A binder for the ubiquitin fusion degradation protein UFD1 from Microsporidia faced a mixed chemical surface. The site consisted largely of loops, with hydrophobic side chains lying beside charged ones, and the problem was to cover the first without leaving the second stripped of water and unpaired.

Target sequence: MLFNFFRQNDYDLSLKWRLIPTKYPSNNPNNFGGKALLPQRVIEDLVNLQIPAPYTFEISHSNRLYVSHTGVLEFTARGEEIVVPEWLYQQLEMDQCGLVTVTYKQLMPGRSIKLLPHTTDFLEIESPKRELEKCLVNYQVLTCGDEIVCSFDEYGVMRFTVNQIEPDDDAIYIVDTDLIVEFLPPIGYEEKLENEKSVMRFVEFDDVEDDDIKCVRMKERGICFDFK

Starting design, a helical minibinder of 87 residues: SWPKRLLRELEALLAGVLEMTAEEMERQFAAKAAEMEREHARAVAEARDDEERRLLDVLHKRLMFALKRYFGEGERLRRRDRRRRGR

Predicted starting complex, target first:
């Protein structure tokens, strides 16, 4: 490990901060991303230890089940606070603890992810990969199992579960990576197909239809799900 | 719910980690890992469709990562305690 644990050689020594969790106001666009505000003390500690950017962090509290990761937007939080997106605040149940533990953690660059859309409204999106790419600019890391939130132009708010990441780990760093993104069938997809007998006008746009109706509908809209 | 019960049990194990040997700690956490694998296998076998299986897989991954973190924290606490007593 090139980062310097054995130079410091004290297993009790860690780059950890105990901070009071807060969240952005509900109308703040930072809620559509994975970047936190951290106190200036955090960057001072990192610089003093000569740790270079990028700065990514694990966030946890006493029960350990709820762990996630963030990047950082700015080091302008009040002295003992961390400000996080509301989805992360809720997911980690931060209102049920007095402090969270923020740990500096270097993450591997991501190669691929599989995202599970939470609603079949996702199927109406014309260019979902393009919309996702805009959203992912606001995320520096993705954690397996996180239920991230994106604002899609003209389609509104879309929520996704990070169902799988590669390399297979807790989380990956995604800035300036050639990340391959795959969308899984949205929750409720099979029920919707059964109820609708979908014969939407996808034939006007799609000659790659085979016997997989889900793939054909997604192909017309710029997505192809391969359900095996 | 079973995930919350597992969490409470992991917290209890961590709270008692300094009162057990390293070998006992490893056995306790290995037993929890085995329980988690059995519960996952049972849930997947009973799942109604692929949608439910995908959600169960995500839950299982989160629980396994949680277990690994609790074990790591237990190891850290034991090293810190040994250093305090041995010095």
């Amino acid at each position: 490990m090139l980062f310097n644990f054995f130079r410091q050689n004290d297993y009790d020594l860690s780059l950890k901060w105990r901070l009071i969790p807060t969240k952005y106001p509900s109308n703040n666009p930072n809620n559509f991303g994975g970047k936190a505000l951290l106190p200036q003390r955090v960057i001072e500690d990192l610089v003093n230890l000569q740790i270079p950017a990028p700065y990514t962090f694990e966030i946890s509290h006493s029960n350990r089940l709820y762990v996630s990761h963030t990047g950082v937007l700015e080091f302008t939080a009040r002295g003992e606070e961390i400000v996080v997106p509301e989805w992360l605040y809720q997911q980690l149940e931060m209102d049920q603890c007095g402090l969270v533990t923020v740990t500096y953690k270097q993450l591997m660059p991501g190669r691929s992810i599989k995202l599970l859309p939470h609603t079949t409204d996702f199927l109406e999106i014309e260019s979902p990969k393009r919309e996702l790419e805009k959203c992912l600019v606001n995320y520096q890391v993705l954690t397996c199992g996180d239920e991230i939130v994106c604002s899609f132009d003209e389609y509104g708010v879309m929520r996704f579960t990070v169902n799988q990441i590669e390399p297979d780990d807790d989380a990956i760093y995604i800035v300036d990576t050639d990340l391959i993104v795959e969308f899984l069938p949205p929750i409720g997809y099979e029920e919707k197909l059964e109820n609708e007998k979908s014969v939407m006008r996808f034939v006007e746009f799609d000659d790659v239809e085979d016997d997989d109706i889900k793939c054909v509908r997604m192909k017309e809209r710029g997505i192809c799900f391969d359900f095996k | 719910s079973w995930p919350k019960r597992l969490l409470r049990e992991l917290e209890a194990l961590l709270a008692g980690v300094l009162e057990m040997t390293a070998e006992e700690m490893e056995r306790q956490f290995a037993a929890k890992a085995a329980e988690m694998e059995r519960e996952h296998a049972r849930a997947v076998a009973e799942a109604r469709d692929d949608e439910e299986r995908r959600l169960l897989d995500v839950l299982h991954k989160r629980l396994m990562f949680a277990l690994k973190r609790y074990f790591g924290e237990g190891e850290r606490l034991r090293r810190r305690d040994r250093r305090r007593r041995g010095r």

All structures were computed, and every statement about binding rests on a prediction of the interface rather than on a measurement.

## Variant 1: positions 7, 51 and 70

With L to Q at position 7, E to A at position 51 and Y to F at position 70, predicted binding became far worse than in the starting design. The binder's L7 had rested against target L65, and its Y70 against target N63, while its E51 had touched target I187 and hydrogen-bonded to the backbone of G188. The variant could not be placed reliably, and the loss could not be assigned to any one replacement.

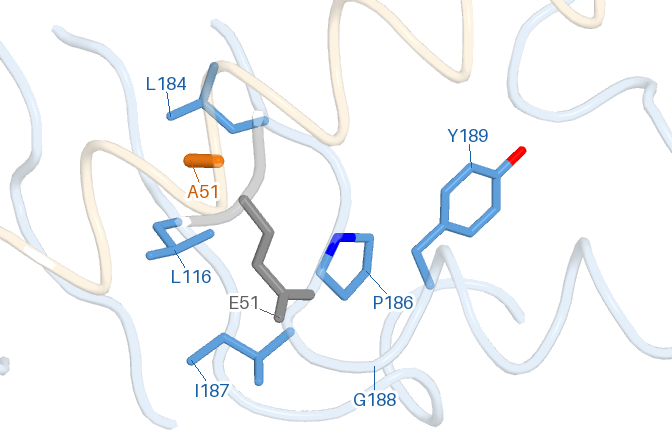
E to A at binder position 51 near target I187 and G188, with the old side chain gray, the new one orange and target residues blue. Each close-up shows one of several predicted models, with close polar atoms joined by dashes; the description keeps to bonds found in a majority of the models.

## Variant 2: position 73

Replacement of E with W at position 73 was predicted to disfavor complex formation strongly. The glutamate, on the third helix, had formed a salt bridge with target R64. A bulky, neutral tryptophan cannot supply that pairing, which may explain why no dependable binding arrangement emerged.

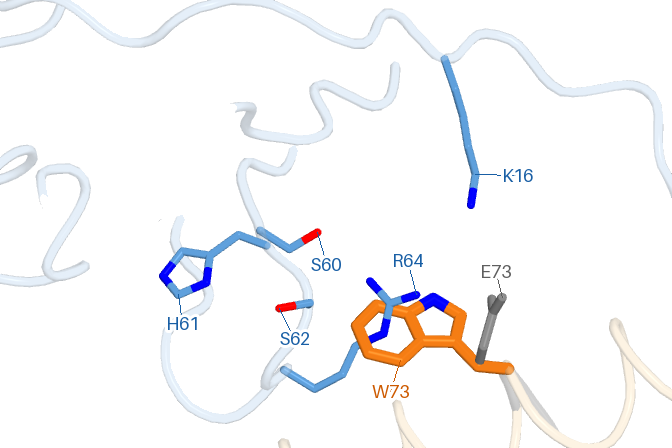
E to W at position 73, laid onto the earlier design's pose near target K16 and R64.

## Variant 3: position 70

The model estimated that Y to T at position 70 boosted binding, making this the best design so far. The tyrosine had lain against target N63, whereas threonine only grazed target R64. Elsewhere, binder R62 gained a hydrogen bond to the backbone of target L65, so the benefit may have come from a small adjustment of the third helix.

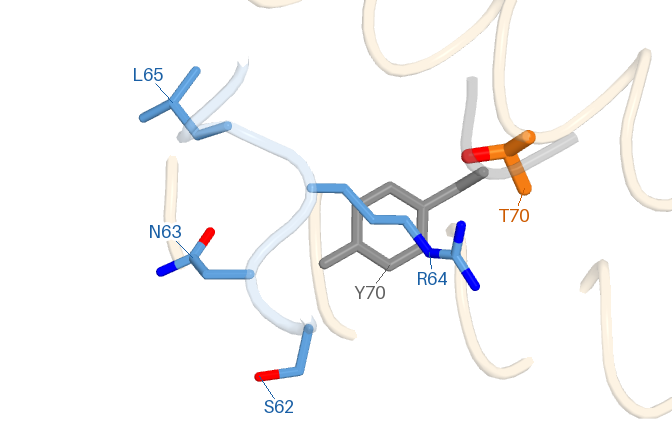
Y to T at position 70, beside target N63 and R64.

## Variant 4: position 71

After F to Y at position 71, predicted affinity was higher, and Y71 was carried forward with T70. Both rings lay against target F6. Tyrosine preserved the aromatic contact and added a hydroxyl group, but the contacts did not reveal why that helped.

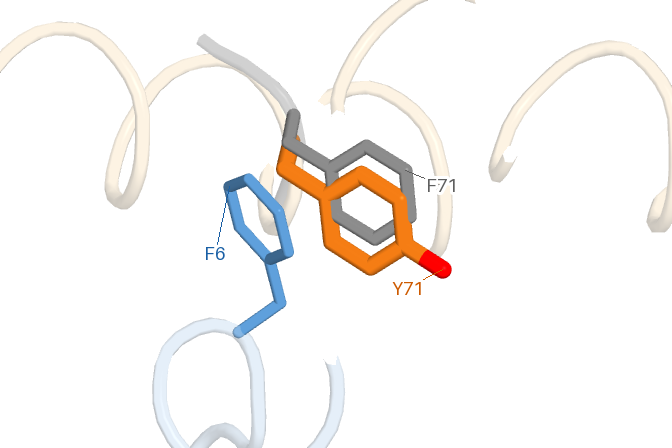
F to Y at position 71, beside target F6.

## Variant 5: position 50

For D to S at position 50, modelled binding was much lower. The aspartate, at the start of the third helix, had lacked a consistent partner, while serine hydrogen-bonded to target E190. Binder E51 and R54 also gained hydrogen bonds to the target backbone. However, binder L7, F29 and M64 lost contact with target R64, F6 and F5, respectively, suggesting that local gains came at the expense of packing elsewhere.

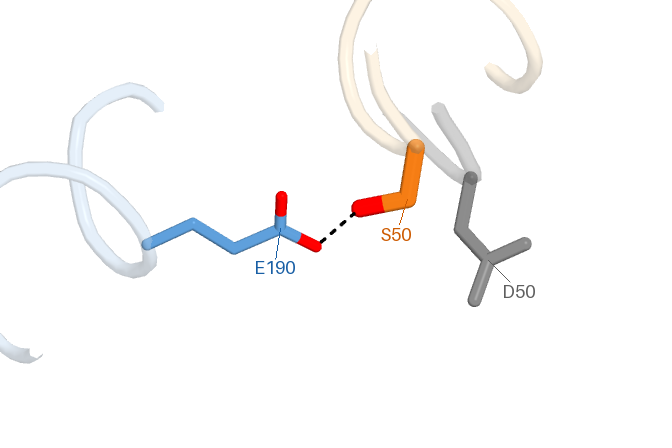
D to S at position 50, beside target E190.

## Variant 6: position 71

When it came to Y to H at position 71, computed binding became far worse, and the binder had no reliable placement. Histidine is smaller and more polar than tyrosine or phenylalanine, and was probably a poorer partner for the hydrophobic ring of target F6.

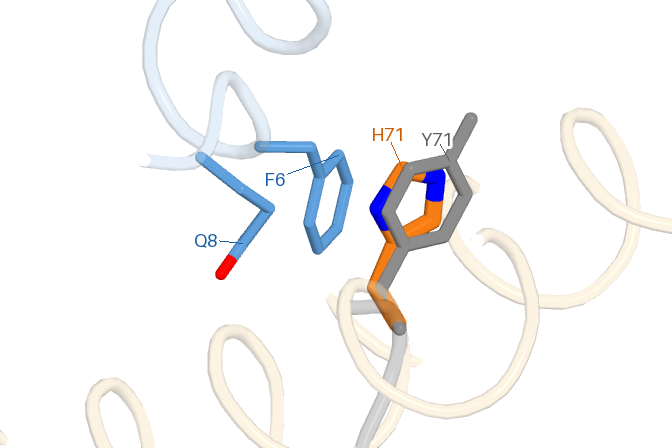
Y to H at position 71, laid onto the earlier design's pose near target F6 and Q8.

## Variant 7: positions 11, 14 and 30

Together, E to L at position 11, L to V at position 14 and A to L at position 30 were predicted to disfavor the complex greatly. On the first helix, position 11 exchanged a salt bridge with target R64 for contact with N63 and L65, and position 14 lost its light touch on R64. Binder L30 settled against target L2, F3 and F6, a patch that alanine had only brushed. Binder L7 and R69 also lost contacts with R64, so a loosened hold on that residue may have outweighed the added hydrophobic packing.

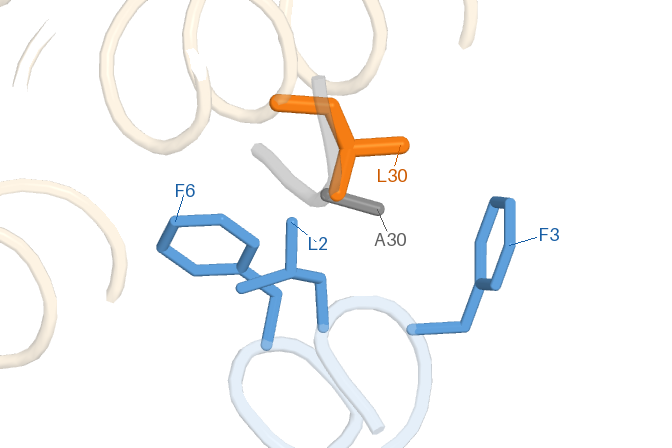
A to L at position 30, beside target L2, F3 and F6.

## Variant 8: positions 49, 50 and 70

The model estimated that D to T at position 49, D to S at position 50 and T to Y at position 70 sharply diminished binding. Neither aspartate had engaged the target steadily; now T49, in a binder loop, skimmed target E190, and S50 made a backbone hydrogen bond to it. Position 70 remained in marginal contact with target R64. That arginine lost its packing with binder L7 and its salt bridge with binder E73, a possible cost that could not be traced to one replacement.

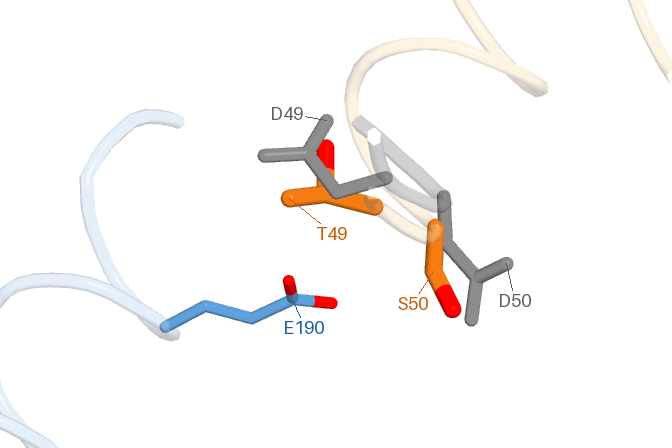
D to S at position 50 and D to T at position 49, near target E190.

## Variant 9: positions 54, 65 and 72

After R to T at position 54, F to N at position 65 and G to S at position 72, expected affinity was far lower. Binder R54 had lain along target L184 and P185, binder F65 had covered target F5, D169 and D170, and binder G72 had just reached target Q8. Shortening two large side chains plausibly removed useful packing, but the modelled complex was too uncertain to confirm this.

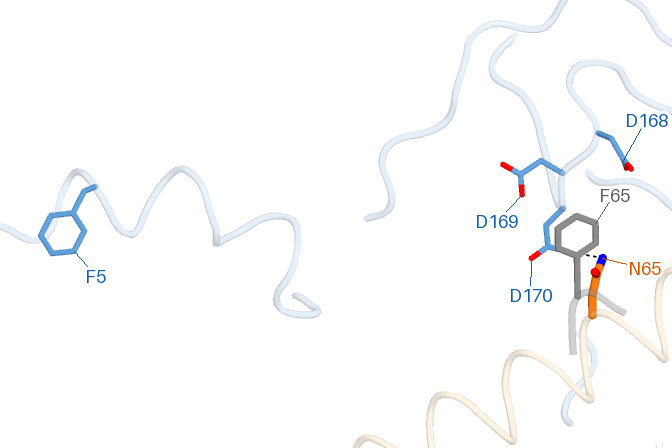
F to N at position 65, near target F5, D168, D169 and D170.

## Variant 10: positions 50, 59 and 70

For D to S at position 50, L to E at position 59 and T to Y at position 70, predicted binding was higher. All three joined Y71 in the best design so far. Where L59 had made no lasting contact, E59 both hydrogen-bonded to target Y66 and lay against it. Binder Y70 pressed on target R64, which threonine had only grazed, and S50 lightly touched target E190. Binder L6, L7 and R62 gained contacts with target L65, N63 and Y66, respectively.

The replacements at positions 50 and 70 had also appeared in variant 8, as had the loss of the L7 and E73 contacts with target R64, which recurred here. The comparison suggested that E59 compensated by engaging target Y66, but did not isolate it, because the two variants also differed at position 49.

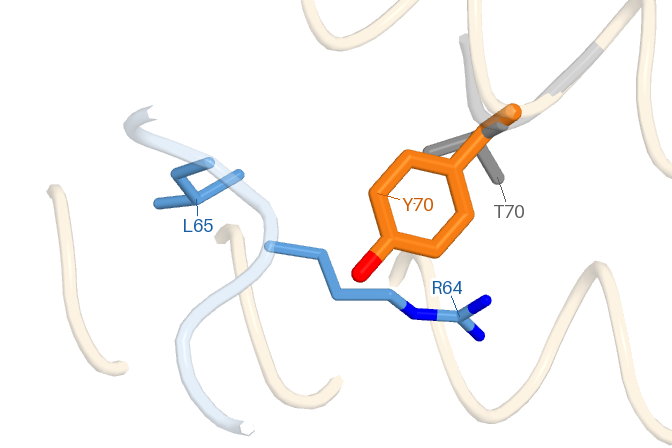
T to Y at position 70, beside target R64 and L65.

## Variant 11: position 3

With P to A at position 3, modelled binding became worse. Proline, early in the first helix, had brushed target L65 and Y66, and alanine reached only L65. The lost contact or the loss of proline's rigidity may have been responsible.

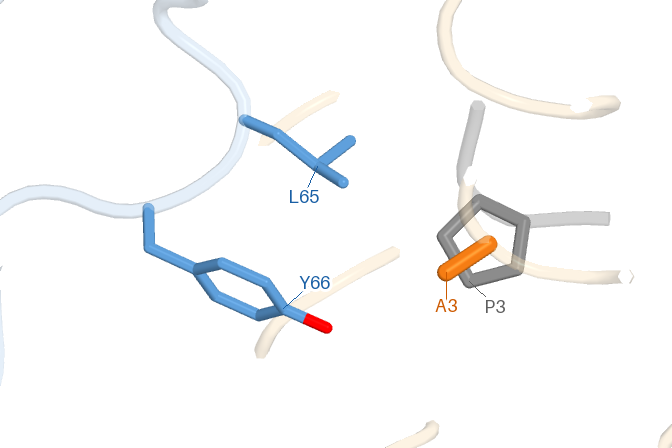
P to A at position 3, near target L65 and Y66.

## Variant 12: position 65

Replacement of F with R at position 65 was predicted to disfavor complex formation markedly. Phenylalanine had lain across target D168, D169 and D170. Arginine formed salt bridges with D168 and D170 and a hydrogen bond to the backbone of D169, but binder E11, E51 and K61 lost their contacts with target R64, G188 and C144, respectively. Salt bridges must repay the cost of removing water from their charges, and these apparently could not also offset the losses elsewhere.

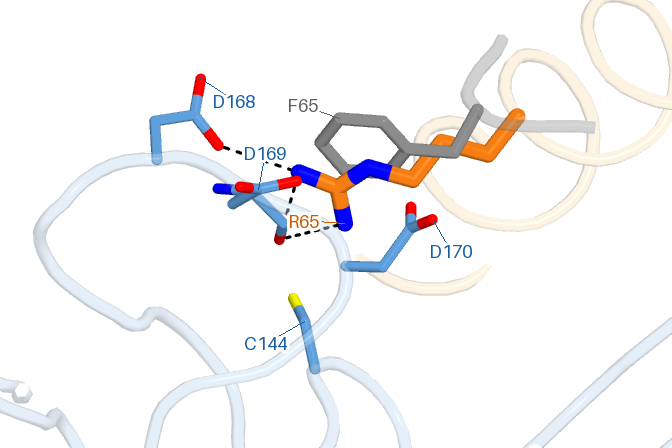
F to R at position 65, near target C144, D168, D169 and D170.

## Variant 13: position 66

By the model's estimate, A to R at position 66 greatly diminished binding. The binder's alanine had fitted against target L65, and with arginine no trustworthy complex was found. A long, charged side chain probably had too little room beside that leucine.

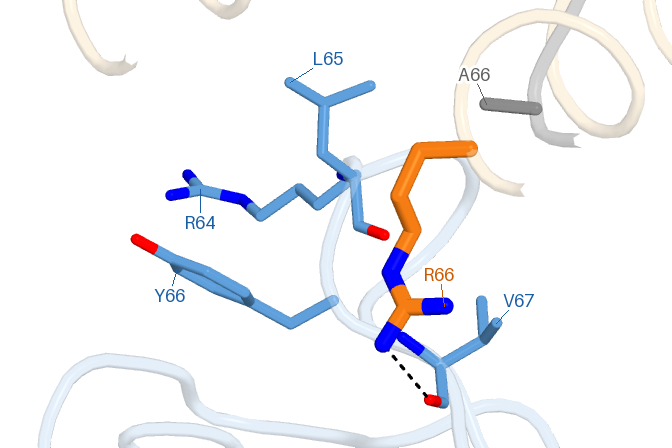
A to R at binder position 66, beside target R64, L65, Y66 and V67.

## Variant 14: position 69

After R to M at position 69, computed affinity was much lower, and the binder's placement became uncertain. Arginine had linked two target loops, hydrogen-bonding to the backbones of R64 and L65, resting on V67 and forming a salt bridge with D170. Methionine offers a flexible chain but neither the charge nor the hydrogen-bond donors, which likely accounted for the decline.

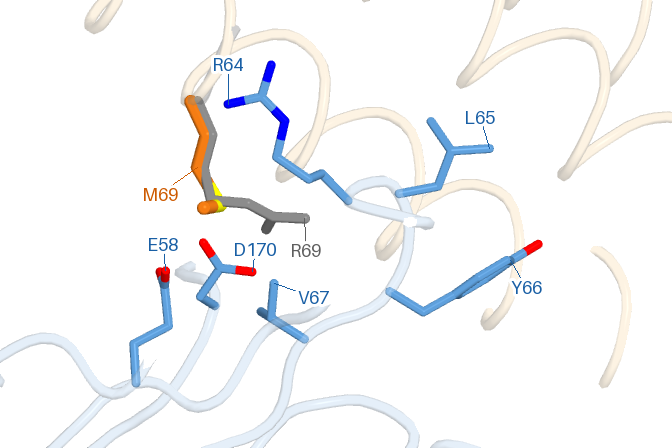
R to M at position 69, laid onto the earlier design's pose near target R64, L65, V67 and D170.

## Variant 15: position 14

For L to D at position 14, predicted binding was far lower. Aspartate formed a salt bridge with target R64, which leucine had scarcely touched. The binder shifted, however, and despite some new packing elsewhere, its E11 lost a salt bridge to R64 and its E59 parted from target Y66. The new charge pair seemed to displace more useful interactions.

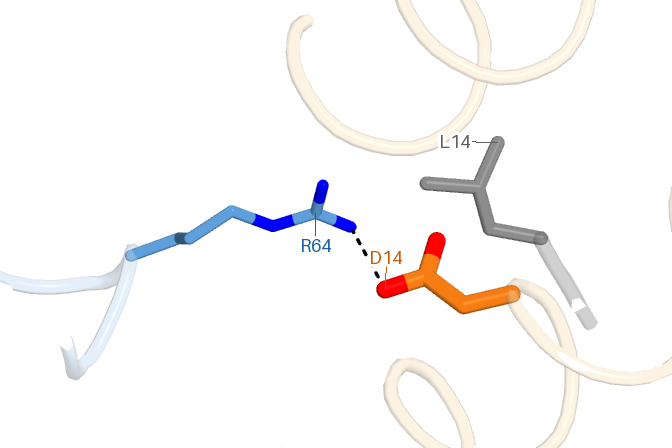
L to D at position 14, beside target R64.

## Variant 16: position 55

With L to F at position 55, modelled binding stayed about where it was, and leucine was retained. It had made only glancing contact with target L116, and phenylalanine found no steady partner, suggesting that this position contributed little to the interface.

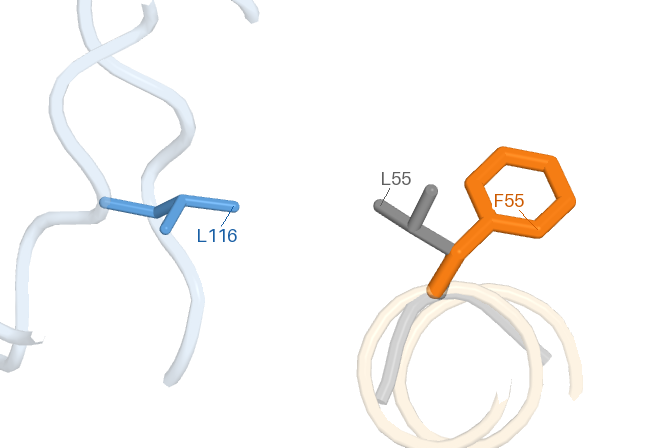
L to F at position 55, near target L116.

## Variant 17: position 76

Replacement of R with E at position 76 was predicted to disfavor the complex strongly. Arginine had just reached target D12, whereas glutamate sat near the like charge of target D10. Binder L6 and F65 also lost contact with target L65 and D168, respectively. Repulsion from this acidic stretch was a plausible cause.

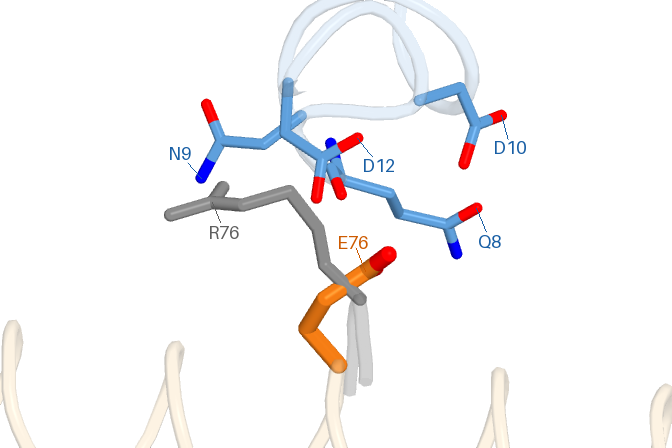
R to E at position 76, near target D10 and D12.

## The resulting design and its interface

The best design overall was variant 10: SWPKRLLRELEALLAGVLEMTAEEMERQFAAKAAEMEREHARAVAEARDSEERRLLDVEHKRLMFALKRYYGEGERLRRRDRRRRGR

It was predicted to bind far better than the starting design, from which it differed by D to S at position 50, L to E at position 59 and F to Y at position 71. Position 70 had returned to tyrosine.

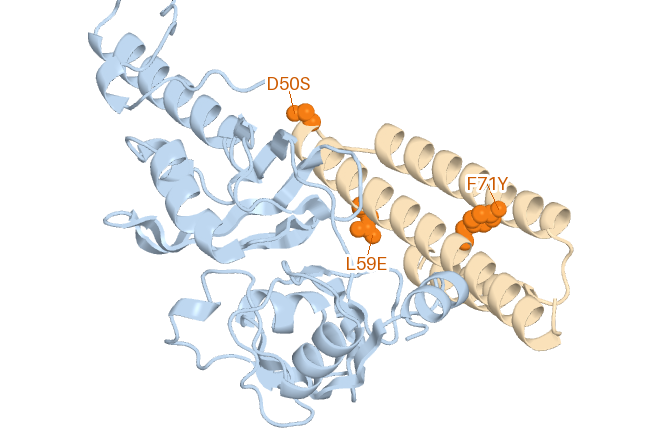
The whole final complex, with the target pale blue, the binder pale orange and the side chains that differ from the start as orange spheres.

The predictions favored a binder that enclosed the target loop from N63 to V67. On the binder, this meant leucines at positions 6 and 7 and a small side chain at 66 against target L65, glutamates at 11 and 59 for target R64 and Y66, and arginine at 69 to join that loop's backbone to target D170. They also favored phenylalanine at 65 across the acidic loop and tyrosine at 71, while binder E51 extended the interface to target I187 and G188.

They disfavored a bulky, charged residue at binder position 66, histidine at 71, tryptophan at 73 and acids at 14 or 76. Preferences at positions 50 and 70 depended on the accompanying replacements. New salt bridges, as at positions 14 and 65, brought no predicted benefit when established contacts were lost in exchange.